Antibody substitutions at the surface of RelE

The target is the bacterial mRNA interferase toxin RelE: MSYSLQFHALALKEWKKLDASIREQFKKKLAERLQQPRVPSSALSGMRDCYKIKLRSIGYRLVYKVNDDILFVTVISIGKRERLEAYRQALRRMPSEE

The starting binder is an antibody Fv with a heavy and a light chain: VH: QVQLQESGPGLVKPSETLSLTCTVSGFSVSRSSWHWVRQAPGKGLEWLGVIYRSGSTNYNTPFTSRLTISVDTSKNQFSLKLSSVTAADTAVYYCARGSGTILEHWGQGTLVTVSS VL: EIVLTQSPDFQSVTPKEKVTITCRASQSVVFSLHWYQQKPDQSPKLLIKHAKELLSGIPSRFSGSGSGTDFTLTINSLEAEDAATYYCQQGIYVLATFGQGTKLEIK

Folding the sequences together gives this model.
Amino acid sequence: MSYSLQFHALALKEWKKLDASIREQFKKKLAERLQQPRVPSSALSGMRDCYKIKLRSIGYRLVYKVNDDILFVTVISIGKRERLEAYRQALRRMPSEE
Amino acid sequence: QVQLQESGPGLVKPSETLSLTCTVSGFSVSRSSWHWVRQAPGKGLEWLGVIYRSGSTNYNTPFTSRLTISVDTSKNQFSLKLSSVTAADTAVYYCARGSGTILEHWGQGTLVTVSS
Amino acid sequence: EIVLTQSPDFQSVTPKEKVTITCRASQSVVFSLHWYQQKPDQSPKLLIKHAKELLSGIPSRFSGSGSGTDFTLTINSLEAEDAATYYCQQGIYVLATFGQGTKLEIK
Repeated sequence: MSYSLQFHALALKEWKKLDASIREQFKKKLAERLQQPRVPSSALSGMRDCYKIKLRSIGYRLVYKVNDDILFVTVISIGKRERLEAYRQALRRMPSEE
Repeated sequence: QVQLQESGPGLVKPSETLSLTCTVSGFSVSRSSWHWVRQAPGKGLEWLGVIYRSGSTNYNTPFTSRLTISVDTSKNQFSLKLSSVTAADTAVYYCARGSGTILEHWGQGTLVTVSS
Repeated sequence: EIVLTQSPDFQSVTPKEKVTITCRASQSVVFSLHWYQQKPDQSPKLLIKHAKELLSGIPSRFSGSGSGTDFTLTINSLEAEDAATYYCQQGIYVLATFGQGTKLEIK
């Protein structure tokens, strides 16, 4: 059963600023993840139900959250590895109870 | 494998409440999200709303004041109530099983006519 | 609200021809765009999910492409049984919307 994809409003803005080649790489990985989005090796410590996708060659990270109740994967943030941009933005966008 | 069947009155008077039930076979109603979609004669598909496993709902904006979707787990059914109907609510009503917003399985549809 | 605009509204086609139907979204849906087929007097049937993923049992003559705001459904060699109305549907958020439909008829 596939999950549906959605974006935090600020993550969509980050997505639109990516070069087309970076968006294409993330699209491919997201499509794979939507089949089984809970990947233990990609789990983020301290952020429940959150996982990462890395584009190793270009140093980009994408953080997403899984909601099994509604079968959605929500992209929370996208950023460069430098300065931990994606992780810092995801923390700011998460509910306090997460 | 999953089968959905709509049921309910085919004729509803204006100003009354349209009430439909979708019976689910081959899958537990408590383990998925469930959608209602309608289609006026000769027109396109119009999404009405969804109910999730938690019992939470989301309704299409024009219907937020008139639409209620609910689940009866003991009968493996979910239902639609649309209040204060007019002739504009005449349509074929479909229930569907969702994978999020992907509508993978559809019922056969049932025509509801709103007429005096 | 995300509006999906399909083109054309109607097309009369000859069997064996290639048919292209487009769907344009008023804002990006990334790849959360799905295609449905509705034959006369039948329920809609999901053909393609996530822009290009063909569902099991759908003939390989159907394909989908696109991302962002511009999407295409292609039937590479039309068969008579493909006469139907086709709808795109966005699913990027919890509120779904459908395009207005494209009706294909056989000449």

The site centers on RelE's strand residues S4 to F7, L71 and F72. The heavy chain meets these strands and the adjoining loops, around target S2 and D68 to I70. The light chain reaches from the strands to a helical patch that includes target W15, K27, L30 and L34. Residues are numbered sequentially along each chain, not by an antibody scheme.

All structures and binding outcomes here are computational estimates, and none has been measured. Each design is made from and compared with the best so far, called the working design.

Does the design with light F31->L and light E53->D outperform the starting one at binding? No, they are predicted to perform alike, and neither substitution is kept. In CDR-L1, light F31 rests against target L5, K27, L30 and L34, while the smaller leucine retains only L5 and K27. Either acid at light 53 just grazes target A31 and Q35, and light K49 gains packing against target S2. The contacts do not explain why the reduced packing at light 31 has no net cost.

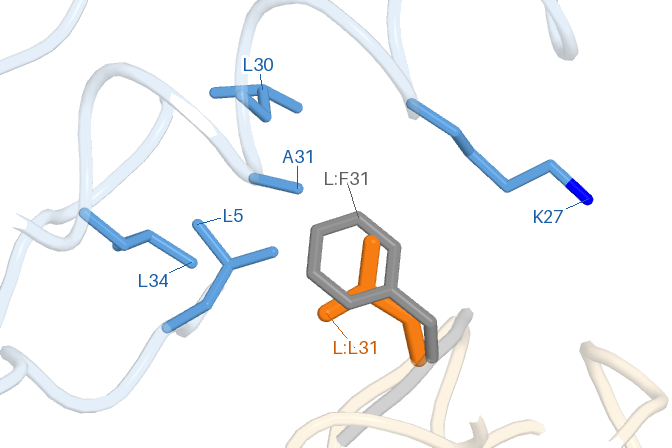
Light F31->L beside target L5, K27, L30, A31 and L34, with the old side chain gray, the new one orange and target residues blue. Here and below, any dashes link polar atoms that lie close in one sampled model; some don't hold up in repeat predictions, and the text doesn't count them.

Does the design with heavy Y52->L and light F31->Y bind RelE more tightly than the working design? No, it is predicted to bind far less tightly. Beforehand, heavy Y52 lies against target I70, and light F31 sits among target leucines. The variant cannot be placed reliably. An added hydroxyl may suit that greasy patch poorly, but either substitution could be responsible.

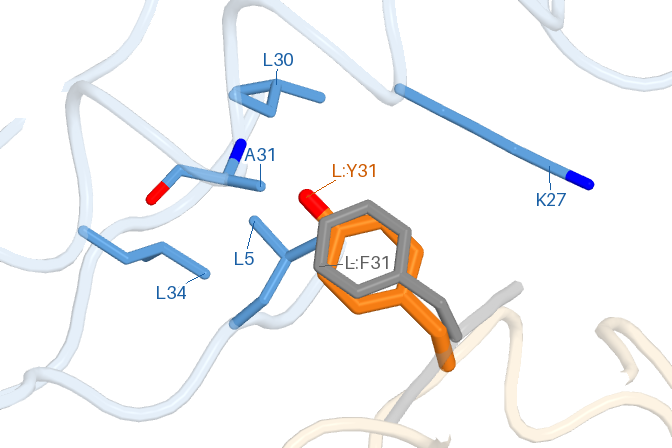
Light F31->Y with target L5, K27, L30, A31 and L34.

How does light H50->T change affinity for the target? It probably lowers it sharply, according to the computation. This CDR-L2 histidine leans on target L34, and with threonine no dependable binding arrangement emerges. A short, branched side chain plausibly cannot span the gap that the ring fills.

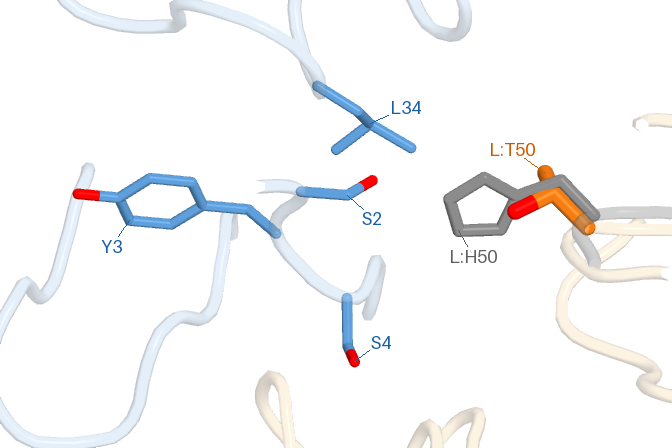
Light H50->T near target S2, Y3, S4 and L34.

Can the light E53->Q variant out-bind the working design? Yes, it is predicted to, and it becomes the working design. Glutamine, like glutamate, only skims target A31 and Q35, so the contacts do not account for the gain. Removing a negative charge while keeping the side chain's length may make this edge of the interface less costly to shield from water.

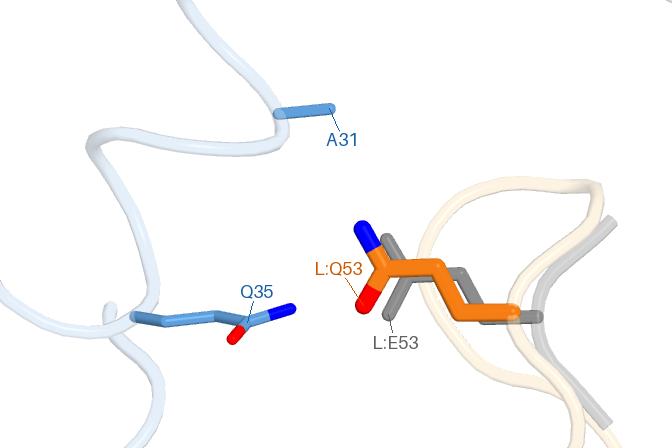
Light E53->Q beside target A31 and Q35.

Would light V30->L count as an affinity-maturing change? No, it erodes predicted affinity severely. Valine nestles against target F7 and W15, whereas the leucine variant has no convincing modelled complex. Both side chains are hydrophobic, which points to shape: leucine reaches farther and branches later, and may crowd the aromatic rings.

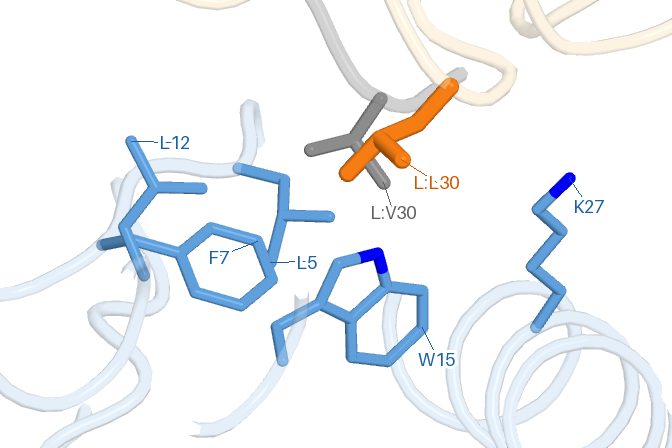
Light V30->L among target L5, F7, L12, W15 and K27.

Consider heavy I102->T. Does it raise, lower or preserve binding? It greatly lowers predicted binding. This CDR-H3 isoleucine brushes target S2, Y3 and S4, while threonine brushes only S4, and heavy Y52 gains contact with target D69. Such small shifts hardly explain the drop, though isoleucine's hydrophobic bulk may help support its own loop.

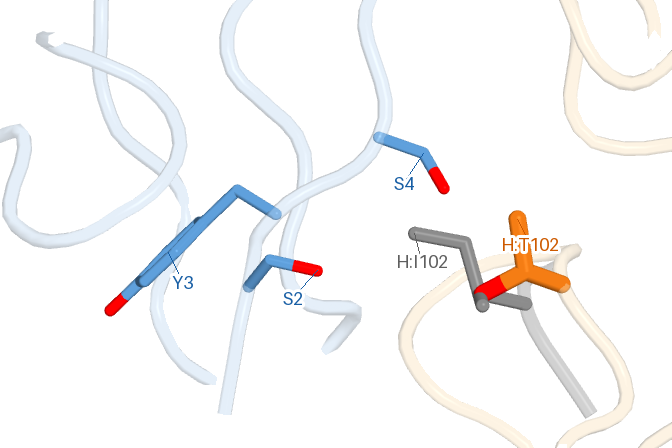
Heavy I102->T alongside target S2, Y3 and S4.

Does the design with heavy G98->P and light G91->D outperform the working design? No, it is predicted to underperform by a wide margin. Heavy G98 lies just within reach of target L71, and light G91 of target S4, L5 and F72. No trustworthy placement is found after the change. Proline restricts the backbone and aspartate adds bulk and charge, so either might disturb a close fit.

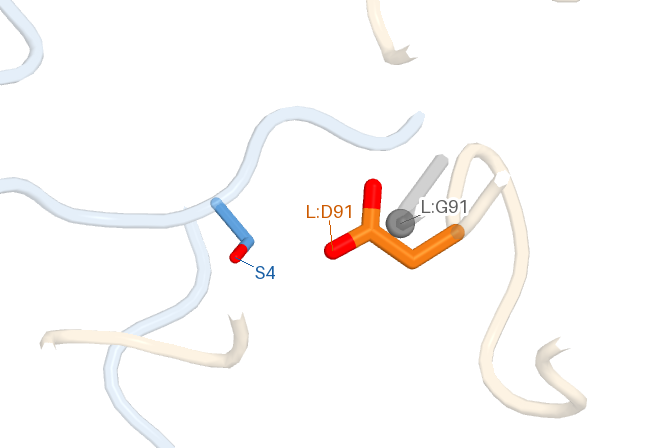
Light G91->D next to target S4.

Does the heavy S99->V variant bind more tightly than the working design? No, far less tightly in the model. Serine hydrogen-bonds to the backbone of target S2, and its own backbone bonds to target S4. Valine loses these bonds and settles against target L71. Heavy T101 also loses its bond to target S4, and light Y93 and V94 let go of target Q6 and F72. New contacts, including a backbone bond from heavy G100 to target I70, apparently cannot compensate.

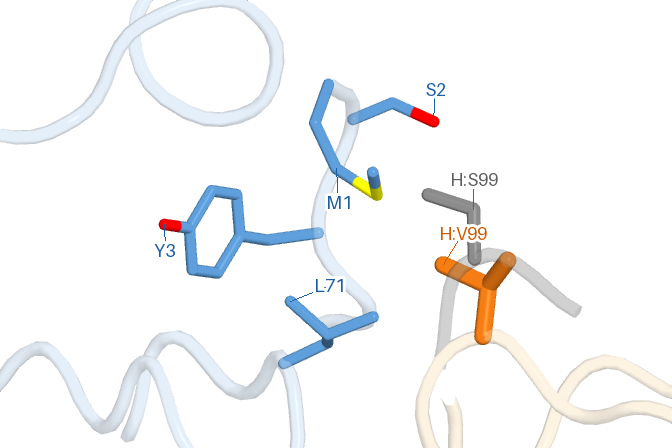
Heavy S99->V with target M1, S2, Y3 and L71.

How do heavy R53->H and light F31->Q together change affinity? They are expected to lower it greatly. In the working design, heavy R53 bonds to the backbone of target D68, and light F31 covers target L5, K27, L30, A31 and L34. The variant's position is uncertain. Histidine may be too short or glutamine too polar, and the pair does not separate these possibilities.

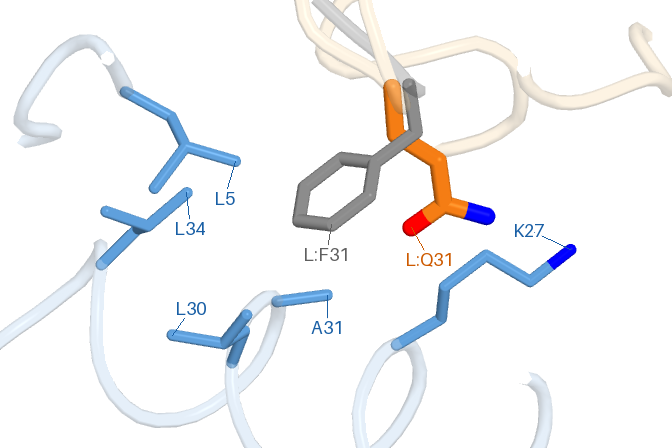
Light F31->Q, laid onto the earlier design's pose, with target L5, K27, L30, A31 and L34.

Can the design with heavy T101->V and light F31->K out-bind the working design? No, its predicted binding falls far short. Heavy T101 touches target F72 and bonds through its backbone to target S4, while light F31 occupies the leucine-rich patch. The new contacts cannot be assigned with confidence. Lysine would bring a positive charge near target K27, and valine removes a hydroxyl, so either could contribute.

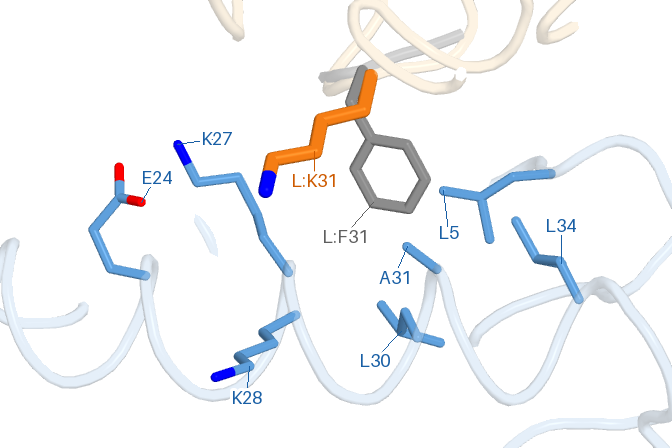
Light F31->K, overlaid on the earlier design's pose, with target residues including L5, E24, K27, K28 and L34.

Would heavy G100->L mature affinity? No, computed affinity erodes badly. The glycine makes glancing contact with target S4, I70, L71 and F72, and the leucine variant finds no reliable fit. Light contact need not mean spare room, since glycine may be what lets CDR-H3 approach the strands so closely.

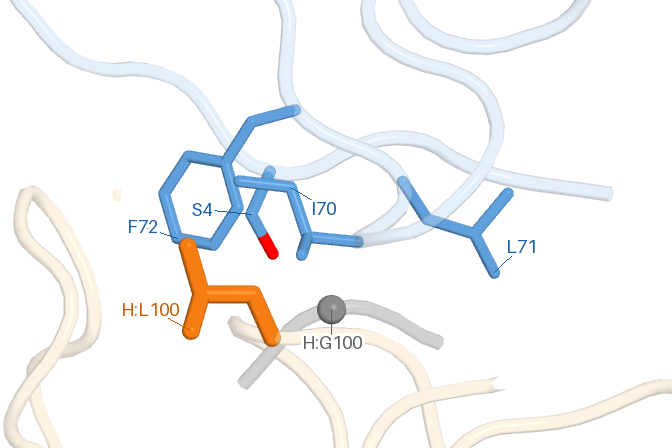
Heavy G100->L, superimposed on the earlier design's pose, with target S4, I70, L71 and F72.

Consider heavy S99->G with heavy G100->S. Does the swap raise, lower or preserve binding? It lowers modelled binding steeply. The new heavy S100 bonds to the backbone of target I70 and meets L71 and F72, but heavy G99 gives up the bonds to target S2 and S4. Heavy T101 loses target F72, and light H50 loses a bond to the backbone of target Y3. Even with a new salt bridge from light K52 to target E24, the shifted serine seems a poor replacement.

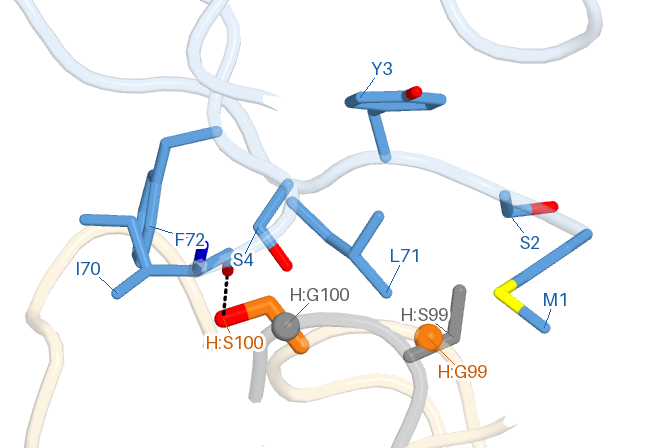
Heavy S99->G and G100->S with target M1 to S4 and I70 to F72.

Does the design with heavy R53->K and light F31->M outperform the working design? Yes, it is predicted to, and both substitutions are carried forward. Lysine keeps the bond to the backbone of target D68, and adds packing against target D69 and a bond to it from its own backbone. Methionine, flexible and nonpolar, retains target L5, K27, L30 and A31 but releases L34. The gain comes despite light K52 nearing the like charge of target K27, and neither substitution can be credited alone.

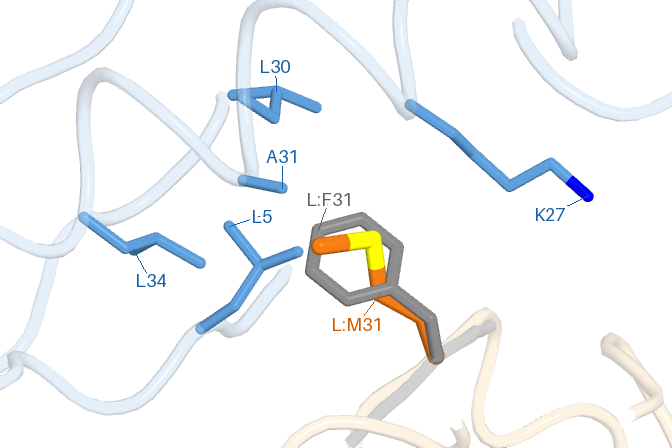
Light F31->M beside target L5, K27, L30, A31 and L34.

Does the light V30->I variant bind more tightly than the working design? No, it is expected to bind less tightly. Isoleucine keeps valine's contacts with target F7 and W15, light Y93 gains target F7, and light K52 moves away from target K27. None of this explains a loss. Taken with the leucine result, it suggests that this position has little room for anything larger than valine.

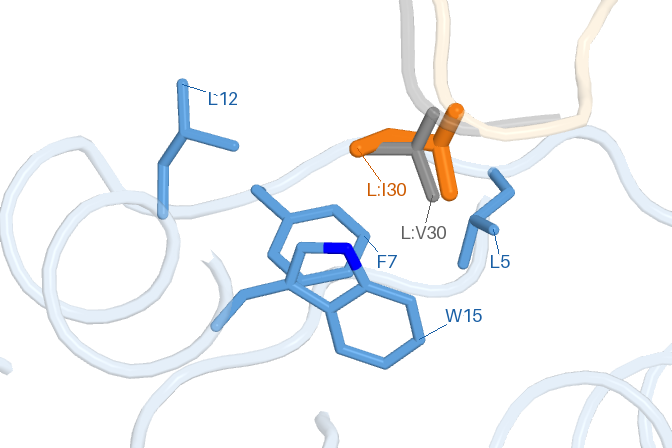
Light V30->I among target L5, F7, L12 and W15.

How does heavy Y52->L on its own change affinity? It probably lowers it, by the model's estimate. Leucine still meets target I70, but heavy S99 loses its packing with target M1, and light Y93 with target Q6. The broad tyrosine ring may help seat the antibody in a way that leucine cannot.

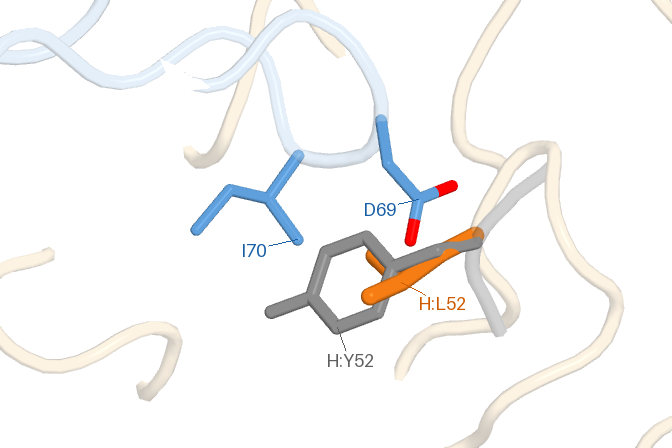
Heavy Y52->L next to target D69 and I70.

Can the light Y93->T variant out-bind the working design? Yes, in the prediction it can, and it becomes the working design. The CDR-L3 tyrosine lies against target Q6, whereas threonine only grazes Q6 and F72. No added packing or hydrogen bond explains the improvement. A smaller residue may simply let the loop settle more comfortably.

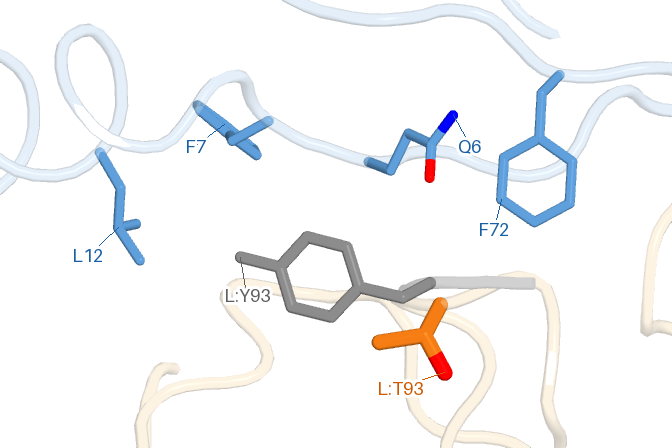
Light Y93->T with target Q6, F7, L12 and F72.

Would heavy G98->F be an affinity-maturing change? No, it sharply erodes predicted affinity. Glycine sits at the fringe of target M1 and L71, and with phenylalanine the complex cannot be modelled reliably. The ring may crowd CDR-H3, or the loop may need a backbone shape that glycine adopts most easily.

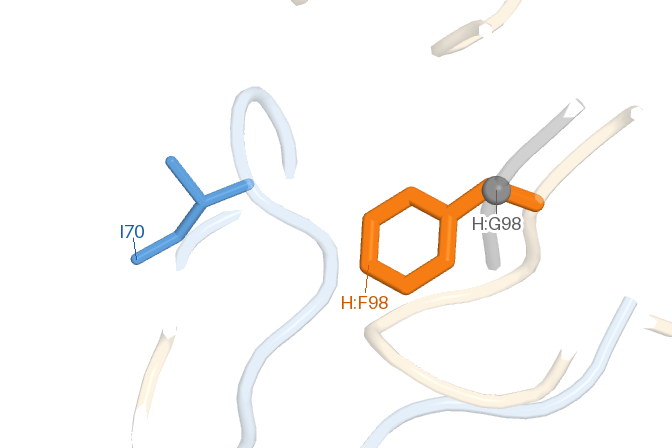
Heavy G98->F near target I70.

Consider heavy T101->W. Does it raise, lower or preserve binding? It lowers computed binding by a large margin. Tryptophan keeps threonine's backbone bond to target S4 and its contact with F72, and adds a hydrogen bond to target Q6. In CDR-H2, however, heavy K53 and S54 lose hydrogen bonds with the target's D68 and D69 loop, although K53 gains a salt bridge to D69. The large ring may win its local contact by displacing the neighboring antibody loop.

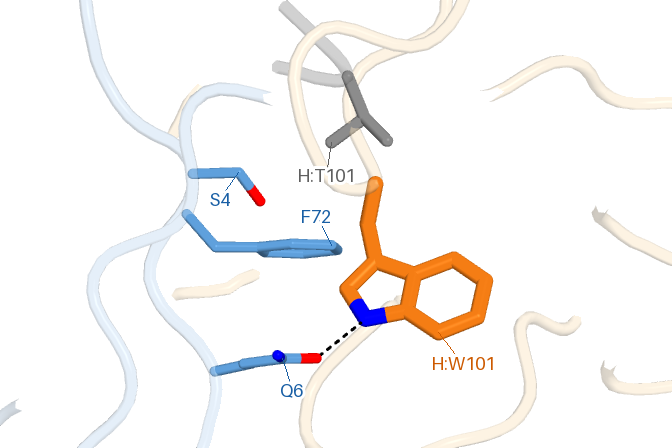
Heavy T101->W with target S4, Q6 and F72.

The best design overall carries heavy R53->K and light F31->M, E53->Q and Y93->T. It is predicted to bind far better than the start, and its interface is modelled with confidence.

Its sequence is: VH: QVQLQESGPGLVKPSETLSLTCTVSGFSVSRSSWHWVRQAPGKGLEWLGVIYKSGSTNYNTPFTSRLTISVDTSKNQFSLKLSSVTAADTAVYYCARGSGTILEHWGQGTLVTVSS VL: EIVLTQSPDFQSVTPKEKVTITCRASQSVVMSLHWYQQKPDQSPKLLIKHAKQLLSGIPSRFSGSGSGTDFTLTINSLEAEDAATYYCQQGITVLATFGQGTKLEIK

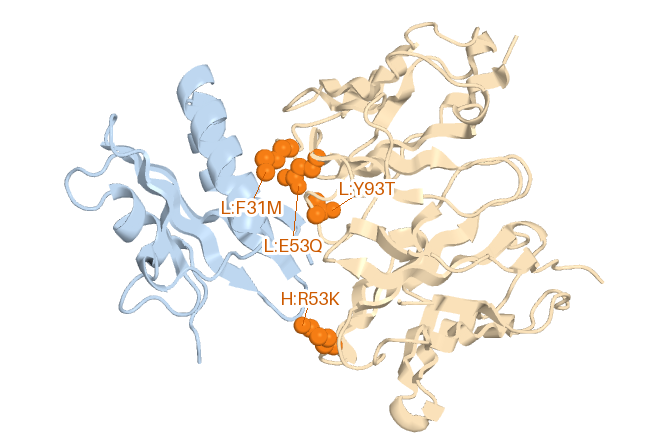
The whole final complex, with RelE pale blue, the antibody pale orange and the side chains that differ from the start as orange spheres.

The predictions favor a binder that lays a compact CDR-H3 along RelE's N-terminal segment. Serine at heavy 99 and threonine at heavy 101 supply the hydrogen bonds around target S2 and S4, with glycines preferred at heavy 98 and 100 and isoleucine at heavy 102. The target's D68 to I70 loop is best met by an aromatic heavy Y52, a long basic residue at heavy 53 and the hydrogen bonds of heavy S54.

On the light chain, the models favor a small valine at 30 against target F7 and W15, and a nonpolar residue at 31 against target L5 and L30, with methionine doing best in the company of heavy K53. Histidine at light 50 links target S2, Y3 and L34. Light S32, S67, I92 and V94 also carry contacts, though no design varies them. At the margins, neutral glutamine is preferred at light 53 and small threonine at light 93.

The predictions argue against adding bulk in CDR-H3 or at light 30, shortening light H50, and trading established hydrogen bonds for extra packing. Polar or charged residues at light 31 and aspartate at light 91 also look risky, although that evidence comes only from paired substitutions.